The starting design is a nanobody modelled against an SCP2 domain-containing protein from Desulfuromonadia, with its framework resting on a target helix and its CDR3 loop reaching across a neighbouring strand and loop. All structures and binding outcomes here come from computation, not measurement.

Target: MVEKIFATLEQHYQPGCVNEPVTFYFSIGAVKRTVFLQKDACRVELGRTVAEADCVCKMEENFFLKIWNDGYRPGLKDFLSGAIKSNDPQRLKLFLAAFGKGE

Starting nanobody: QVQLQESGGGLVQAGGSLRLSCAASGTTFRILAFGWYRQAPGKERELVAGIDSGGNTYYADSVKSRFTISRDNAKNTVYLQMNSLKPEDTAVYYCAALVGNYNPGPYWGQGTQVTVSS

Modelled complex:
Amino acid sequence: MVEKIFATLEQHYQPGCVNEPVTFYFSIGAVKRTVFLQKDACRVELGRTVAEADCVCKMEENFFLKIWNDGYRPGLKDFLSGAIKSNDPQRLKLFLAAFGKGE
Amino acid sequence: QVQLQESGGGLVQAGGSLRLSCAASGTTFRILAFGWYRQAPGKERELVAGIDSGGNTYYADSVKSRFTISRDNAKNTVYLQMNSLKPEDTAVYYCAALVGNYNPGPYWGQGTQVTVSS
Repeated sequence: MVEKIFATLEQHYQPGCVNEPVTFYFSIGAVKRTVFLQKDACRVELGRTVAEADCVCKMEENFFLKIWNDGYRPGLKDFLSGAIKSNDPQRLKLFLAAFGKGE
Repeated sequence: QVQLQESGGGLVQAGGSLRLSCAASGTTFRILAFGWYRQAPGKERELVAGIDSGGNTYYADSVKSRFTISRDNAKNTVYLQMNSLKPEDTAVYYCAALVGNYNPGPYWGQGTQVTVSS
């Protein structure tokens, strides 16, 4: 399920959500993906293809599906409990908005 | 490397108060959040309270209205004011921090003992 979401991700990108290139690394259970957002384009690569992405997000598959499918938004408790790990939660919000999952 | 030092633990009678402190050092990266956790003998470590850089807070149901978390950004220090203490609050209390770098943590302190006698 998570693999399919990332496999079709480029088709759902809403251009103009970023003014400068942004890179994301997602580690979602067994699924590892590097995502590049540019003003007019999105590209997805398998695995970790950059040394230091701008935003790193680590979580289990069921937690990601709650976010993506059910509209759940991680809160302070989730980050402190380790259900989700990220160096930049604000950029995760940007990512979600870029694919029509914003508020 | 982020280092955390807790202080303020001790022995107190039920109904009493303690204030825990945790100072963070060893990083130039922003601290995204602090958490206070506790672990009683034979139990799993549980999150008790949290605070982020914007001042948003979280409290476990068991401590709501009795505990207050706060932070002093100038000192990189988080506090836990514990009022109306009960014997069931007896535990080792740990401070943790999440940092805005590639390895965000959590980074843990060594813990401070709180003992509440009846």

Numbering runs sequentially along each chain, without an antibody scheme. On the target helix, K77, F79 and L80 meet the binder's L47, Y58 and L98, while binder Y37 hydrogen-bonds to the L80 backbone. Binder Y102 hydrogen-bonds to target R48 and lies against E52 and V56. The binder's P104 and L32 touch target loop residues S86 and N87, respectively. Substitutions always refer to the binder.

Problem: What do A33L in CDR1 and V99L in CDR3 do to the starting design?

Solution: Predicted affinity falls sharply. A33 originally grazes target L76 and L80, and V99 has no lasting contact. The variant cannot be placed reliably, so contacts offer no explanation. The start remains the running best.

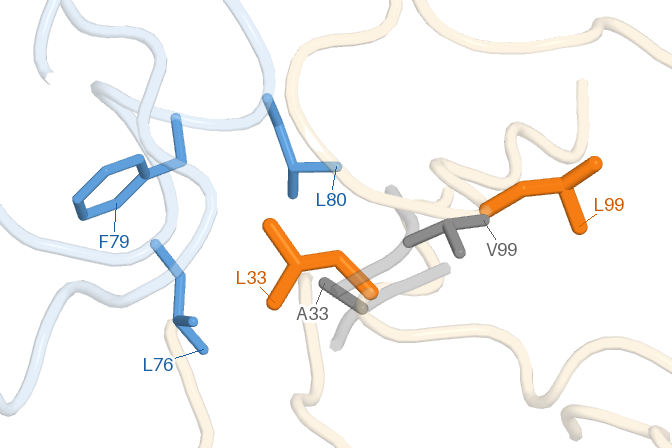
A33L and V99L near target L76, F79 and L80, with old side chains gray, new ones orange and target residues blue. Each close-up shows one of several predicted models, with close polar atoms joined by dashes; only those that persist from model to model count as bonds in the text.

Problem: What about shrinking two CDR3 residues with Y102G and P104A?

Solution: Predicted affinity is about unchanged. Glycine gives up tyrosine's hydrogen bond to target R48, but A104 reaches target V56, K58 and K85 and forms a backbone-to-backbone hydrogen bond with S86. Gains may offset losses. Neither substitution is kept.

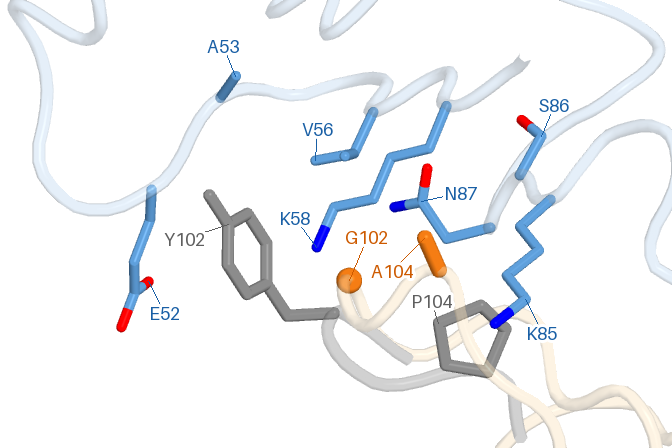
P104A and Y102G with target E52, V56, K58, K85 and S86.

Problem: How does replacing two CDR3 glycines, through G100L and G105D, turn out?

Solution: This design is predicted to bind far better. Both glycines only skim the target, whereas L100 rests against target D88 and D105 forms a salt bridge with target K85. Binder N101 gains a backbone hydrogen bond to target N87, and binder P104 takes over from Y102 on target V56 while adding K58. Charge pairing and a less flexible loop may both contribute. Both substitutions enter the running best.

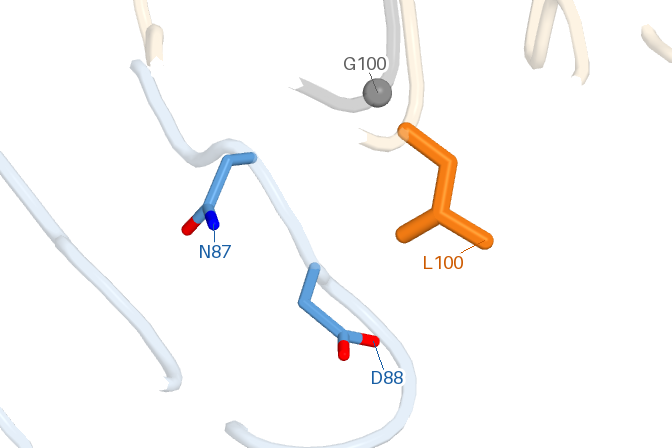
G100L beside target N87 and D88.

Problem: On that background, what comes of A33L with L100I?

Solution: The pair is expected to hurt and is dropped. L33 gains contact with target L76 and F79, but binder L98 loses target F79 and L80. Isoleucine, branched closer to the backbone than leucine, lets go of target D88. These losses may outweigh the gains.

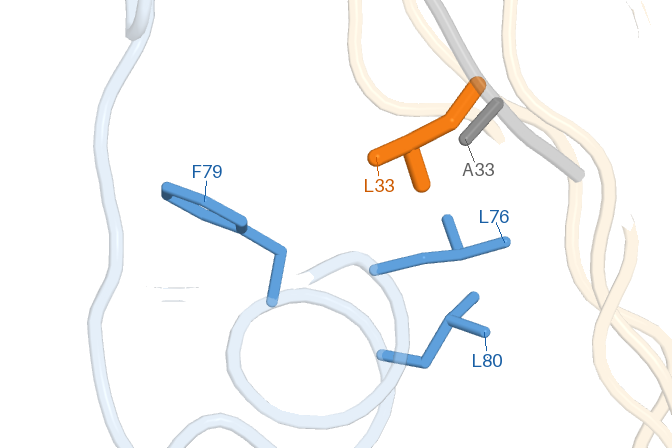
A33L beside target L76, F79 and L80.

Problem: What is the result of F34Y in CDR1 and I51T in CDR2?

Solution: Predicted affinity holds roughly steady, and the running best stands. Before and after, position 34 only brushes target L80, and position 51 target L76 and L80. The new hydroxyl groups apparently find no partner across the interface.

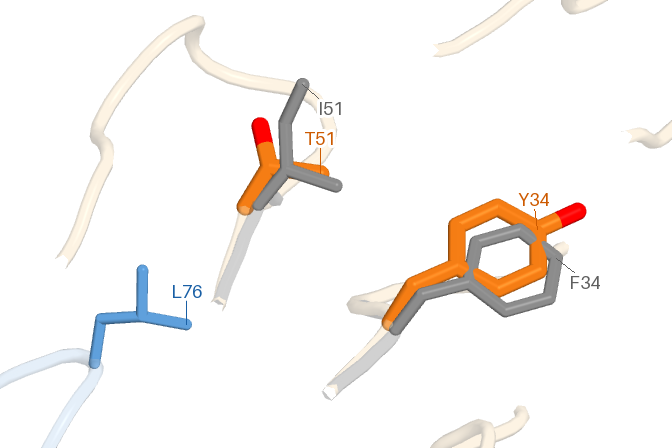
I51T and F34Y with target L76.

Problem: What follows from L32D in CDR1 and N56S in CDR2?

Solution: Predicted affinity decreases, so neither is kept. In the running best, L32 leans on target P89, a nonpolar contact that aspartate abandons. Position 56 stays marginal to target L76. CDR3 also loses its D88 contact and N87 hydrogen bond on the target, suggesting that the disturbance spreads between binder loops.

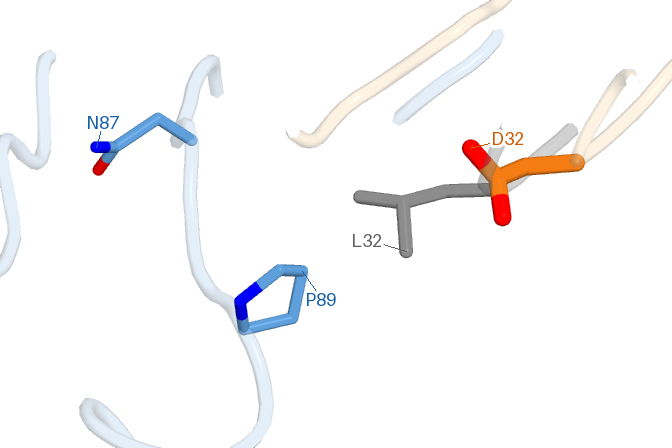
L32D near target N87 and P89.

Problem: How does G50E in CDR2 fare alongside L98I in CDR3?

Solution: The design is predicted to bind far worse and is discarded. G50 sits just off target L76 and L80, and L98 covers target F79 and L80. No dependable complex emerges for the variant. A charge beside that greasy patch could be costly, though L98I may share the blame.

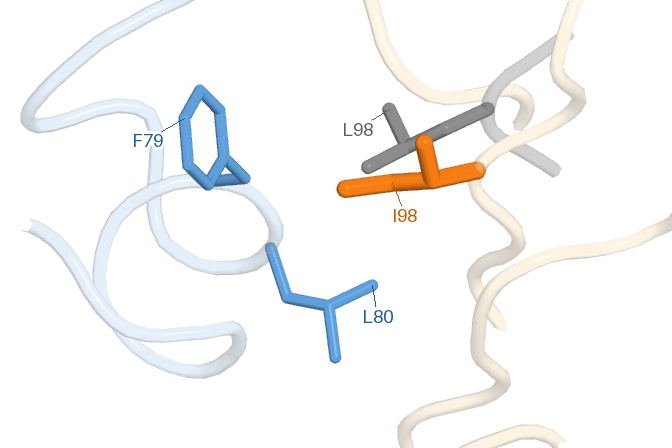
L98I with target F79 and L80.

Problem: What happens with Y58T in CDR2 and L100E in CDR3?

Solution: Predicted affinity hardly moves, and neither is adopted. T58 keeps the contact with target K77 and adds L76. E100 replaces leucine's contact with a negative charge near the target's negative D88. Perhaps that repulsion is mild, or the threonine compensates.

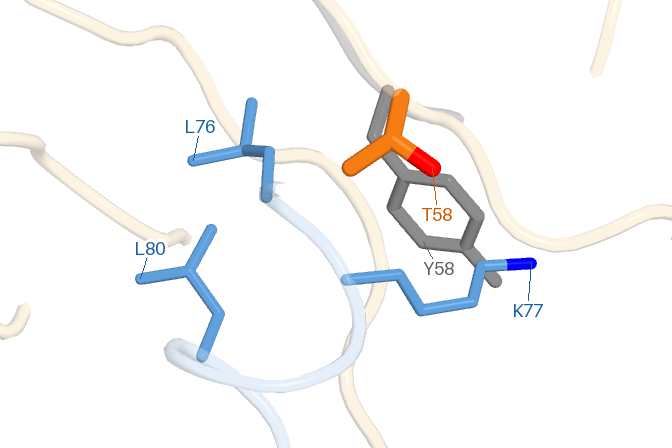
Y58T beside target L76, K77 and L80.

Problem: What do the longer side chains of A33R and N56M bring?

Solution: The design is predicted to bind about as well, leaving the running best in place. R33 reaches target L76 and F79 more fully than alanine, while M56, like asparagine, merely grazes L76. Position 33 can evidently hold a long side chain, but extra contact need not pay.

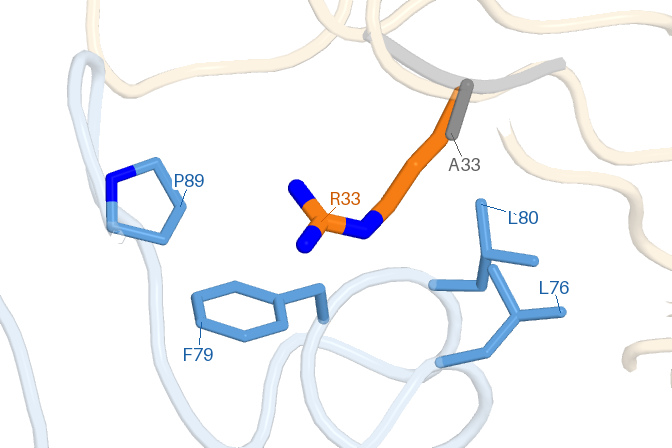
A33R among target L76, F79, L80 and P89.

Problem: Where do G35L in CDR1 and Y102P in CDR3 lead?

Solution: Predicted affinity falls steeply, and both are rejected. G35 lies just short of target L80, and Y102 now only skims target E52, V56 and N87. The variant has no trustworthy placement. Leucine might crowd L80, or proline might distort CDR3.

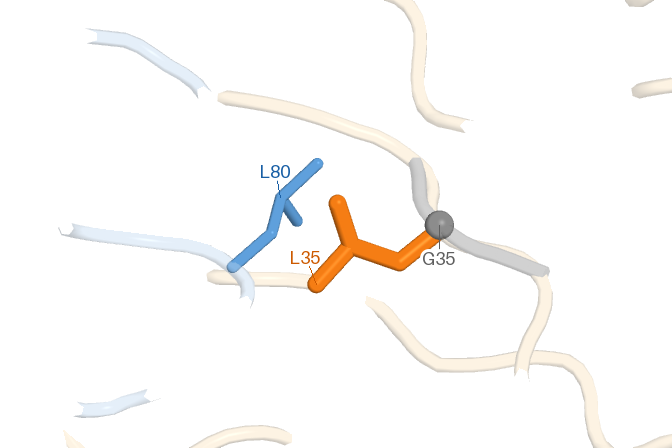
G35L near target L80, with the variant laid onto the earlier design's pose.

Problem: And the neighbouring CDR1 substitutions F34L and G35S?

Solution: These are expected to hurt badly and are not kept. L34 loses phenylalanine's faint touch on target L80. S35 now presses against L80, while binder Y37 and L98 lose their packing there. Even a small side chain at 35 may displace larger partners, although F34L is not ruled out.

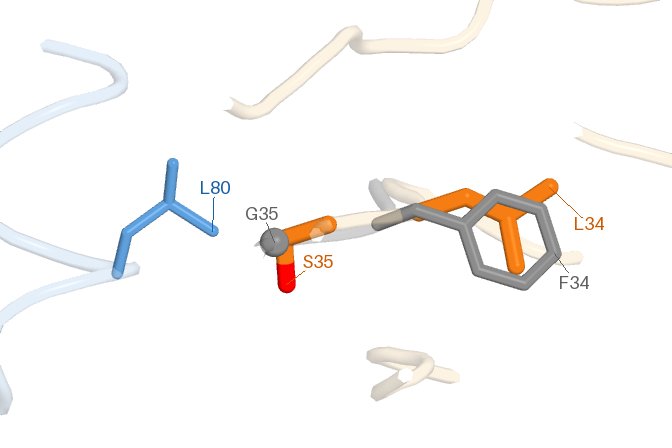
G35S and F34L beside target L80.

Problem: How does CDR3 respond to Y102T and P104W?

Solution: The design is predicted to bind worse and is set aside. T102 loses tyrosine's light contacts. W104 retains target V56, K58 and K85 but trades S86 for C57. A bulky ring may suit this spot less well than compact proline.

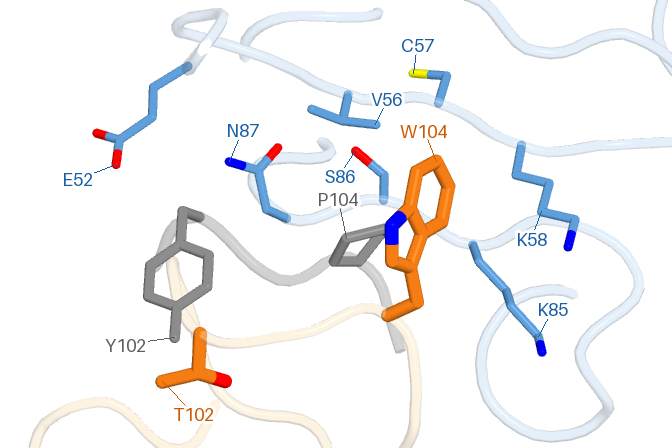
P104W and Y102T with target V56, C57, K58, K85 and S86.

Problem: What is the effect of two glutamines, Y58Q and D105Q?

Solution: Predicted affinity decreases greatly, so the running best stays. Q58 still meets target K77 and adds L76, but neutral Q105 loses the salt bridge to target K85. Other CDR3 contacts with target K58, N87 and D88 go too, suggesting that the bridge helps anchor the loop.

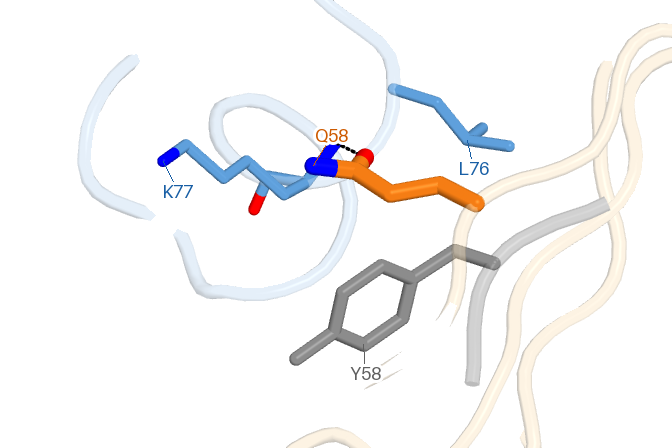
Y58Q beside target L76 and K77.

Problem: What does pairing L32Y with G50D do?

Solution: It is expected to hurt severely, and both are dropped. In the running best, L32 rests on target P89, with G50 close to target L76 and L80. No reliable arrangement is found for the variant. As with G50E, an acid facing nonpolar residues is a plausible cause, but it is not tested alone.

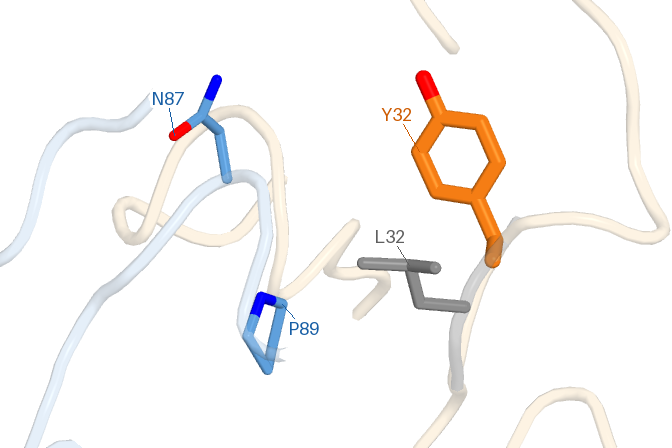
L32Y near target N87 and P89, with the variant overlaid on the earlier design's pose.

Problem: What results from L98P and N101Q in CDR3?

Solution: Predicted affinity falls a long way, and neither is kept. P98 holds on to target L80 but loses leucine's contact with F79, and Q101 loses the backbone hydrogen bond to target N87. Binder L100 also comes away from target D88. Proline restricts the backbone and may reshape the base of CDR3, though N101Q could contribute too.

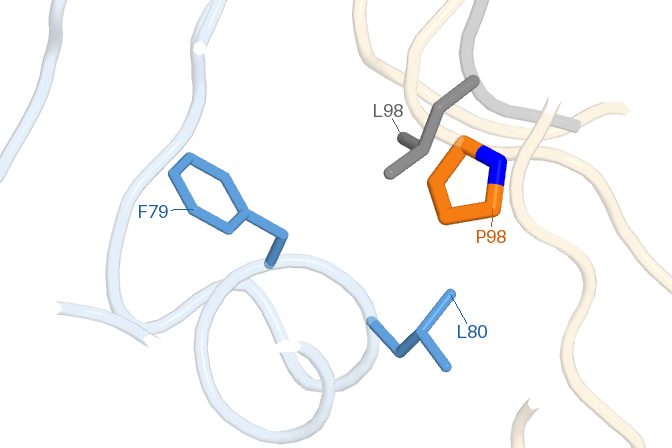
L98P beside target F79 and L80.

Problem: How do V99L and P106L in CDR3 work out?

Solution: Predicted affinity rises, and both join the running best. Position 99 only brushes target N87 either way. P106 has no lasting contact, but L106 settles against target L80, while binder L98 releases target F79 and L80. The new leucine-to-leucine contact is a likely contributor, though the two substitutions are not tested apart on this background.

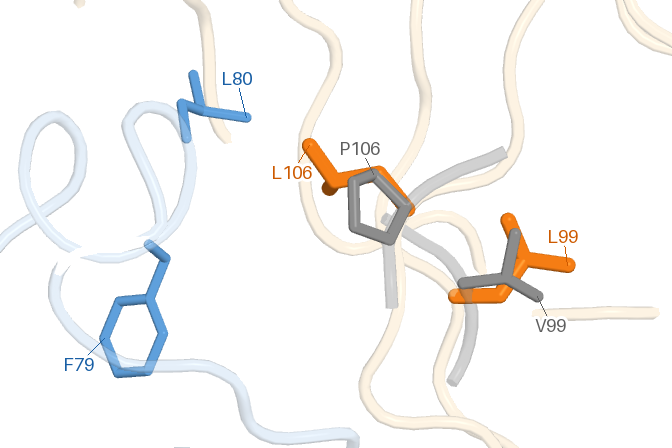
P106L and V99L with target F79 and L80.

Problem: What about A33D with P104K?

Solution: The design is predicted to bind much worse and is not retained. D33 brings a charge against nonpolar target L76, which alanine only grazes. K104 surrenders proline's seat on target V56, K58, K85 and S86, keeping just a trace of K85. Repulsion between lysines may contribute.

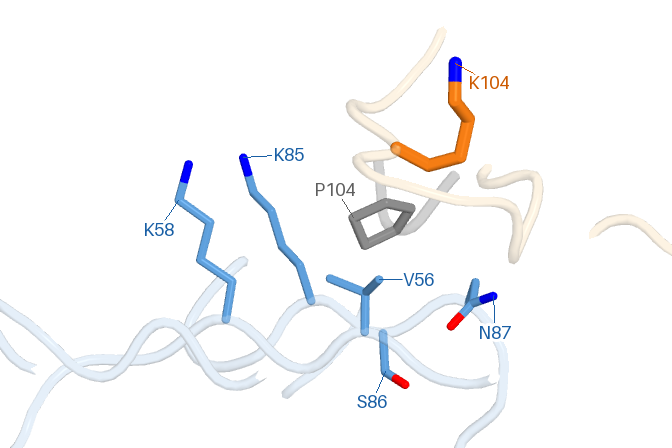
P104K with target V56, K58, K85, S86 and N87.

Problem: What do Y102H and P104Y change?

Solution: Predicted affinity decreases sharply, and both are rejected. H102 loses tyrosine's faint contacts, and Y104 exchanges target K58 for N87. Binder L100 and N101 lose their holds on target D88 and N87, again suggesting that bulk at 104 unsettles the loop.

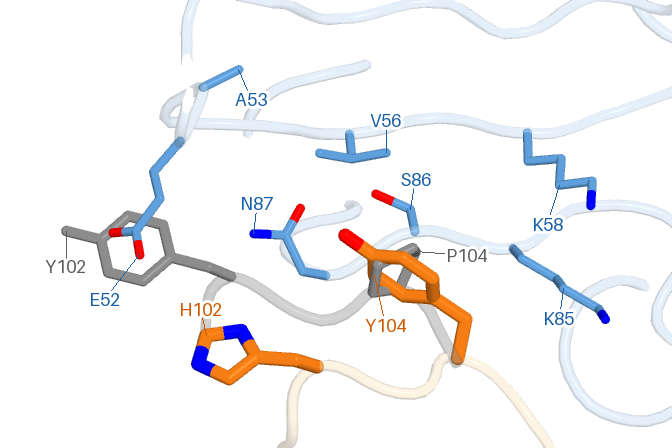
P104Y and Y102H with target V56, K58, K85, S86 and N87.

Problem: How does G35L fare with L106I?

Solution: The pair is expected to hurt greatly and is discarded. G35 borders target L80 and L106 rests on it, but the variant yields no credible complex. Crowding at 35 would fit every design that replaces this glycine.

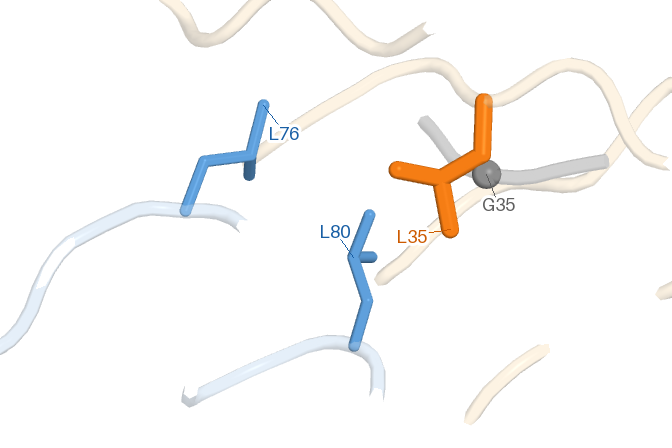
G35L near target L76 and L80.

The overall best design carries V99L, G100L, G105D and P106L. It is predicted to bind far better than the start, with a confidently modelled interface.

Final sequence: QVQLQESGGGLVQAGGSLRLSCAASGTTFRILAFGWYRQAPGKERELVAGIDSGGNTYYADSVKSRFTISRDNAKNTVYLQMNSLKPEDTAVYYCAALLLNYNPDLYWGQGTQVTVSS

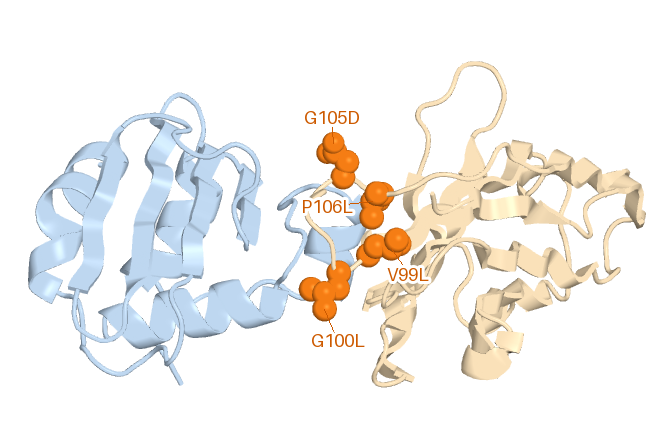
The final complex, with the target pale blue, the binder pale orange and side chains that differ from the start as orange spheres.

The predictions favor a nonpolar surround for target L80, supplied by binder Y37, L47 and L106, with Y37 also hydrogen-bonding to its backbone and Y58 lying against target K77. Along the target's strand and loop, they favor a compact residue at binder position 104, an acid at 105 facing target K85, and a CDR3 shape that holds L100 against target D88 and preserves N101's backbone hydrogen bond to target N87.

Because every substitution comes paired with another, these preferences remain inferences. On the same footing, the predictions argue against replacing binder G35 or L98, placing acids at 50, putting bulk or positive charge at 104, and neutralizing 105.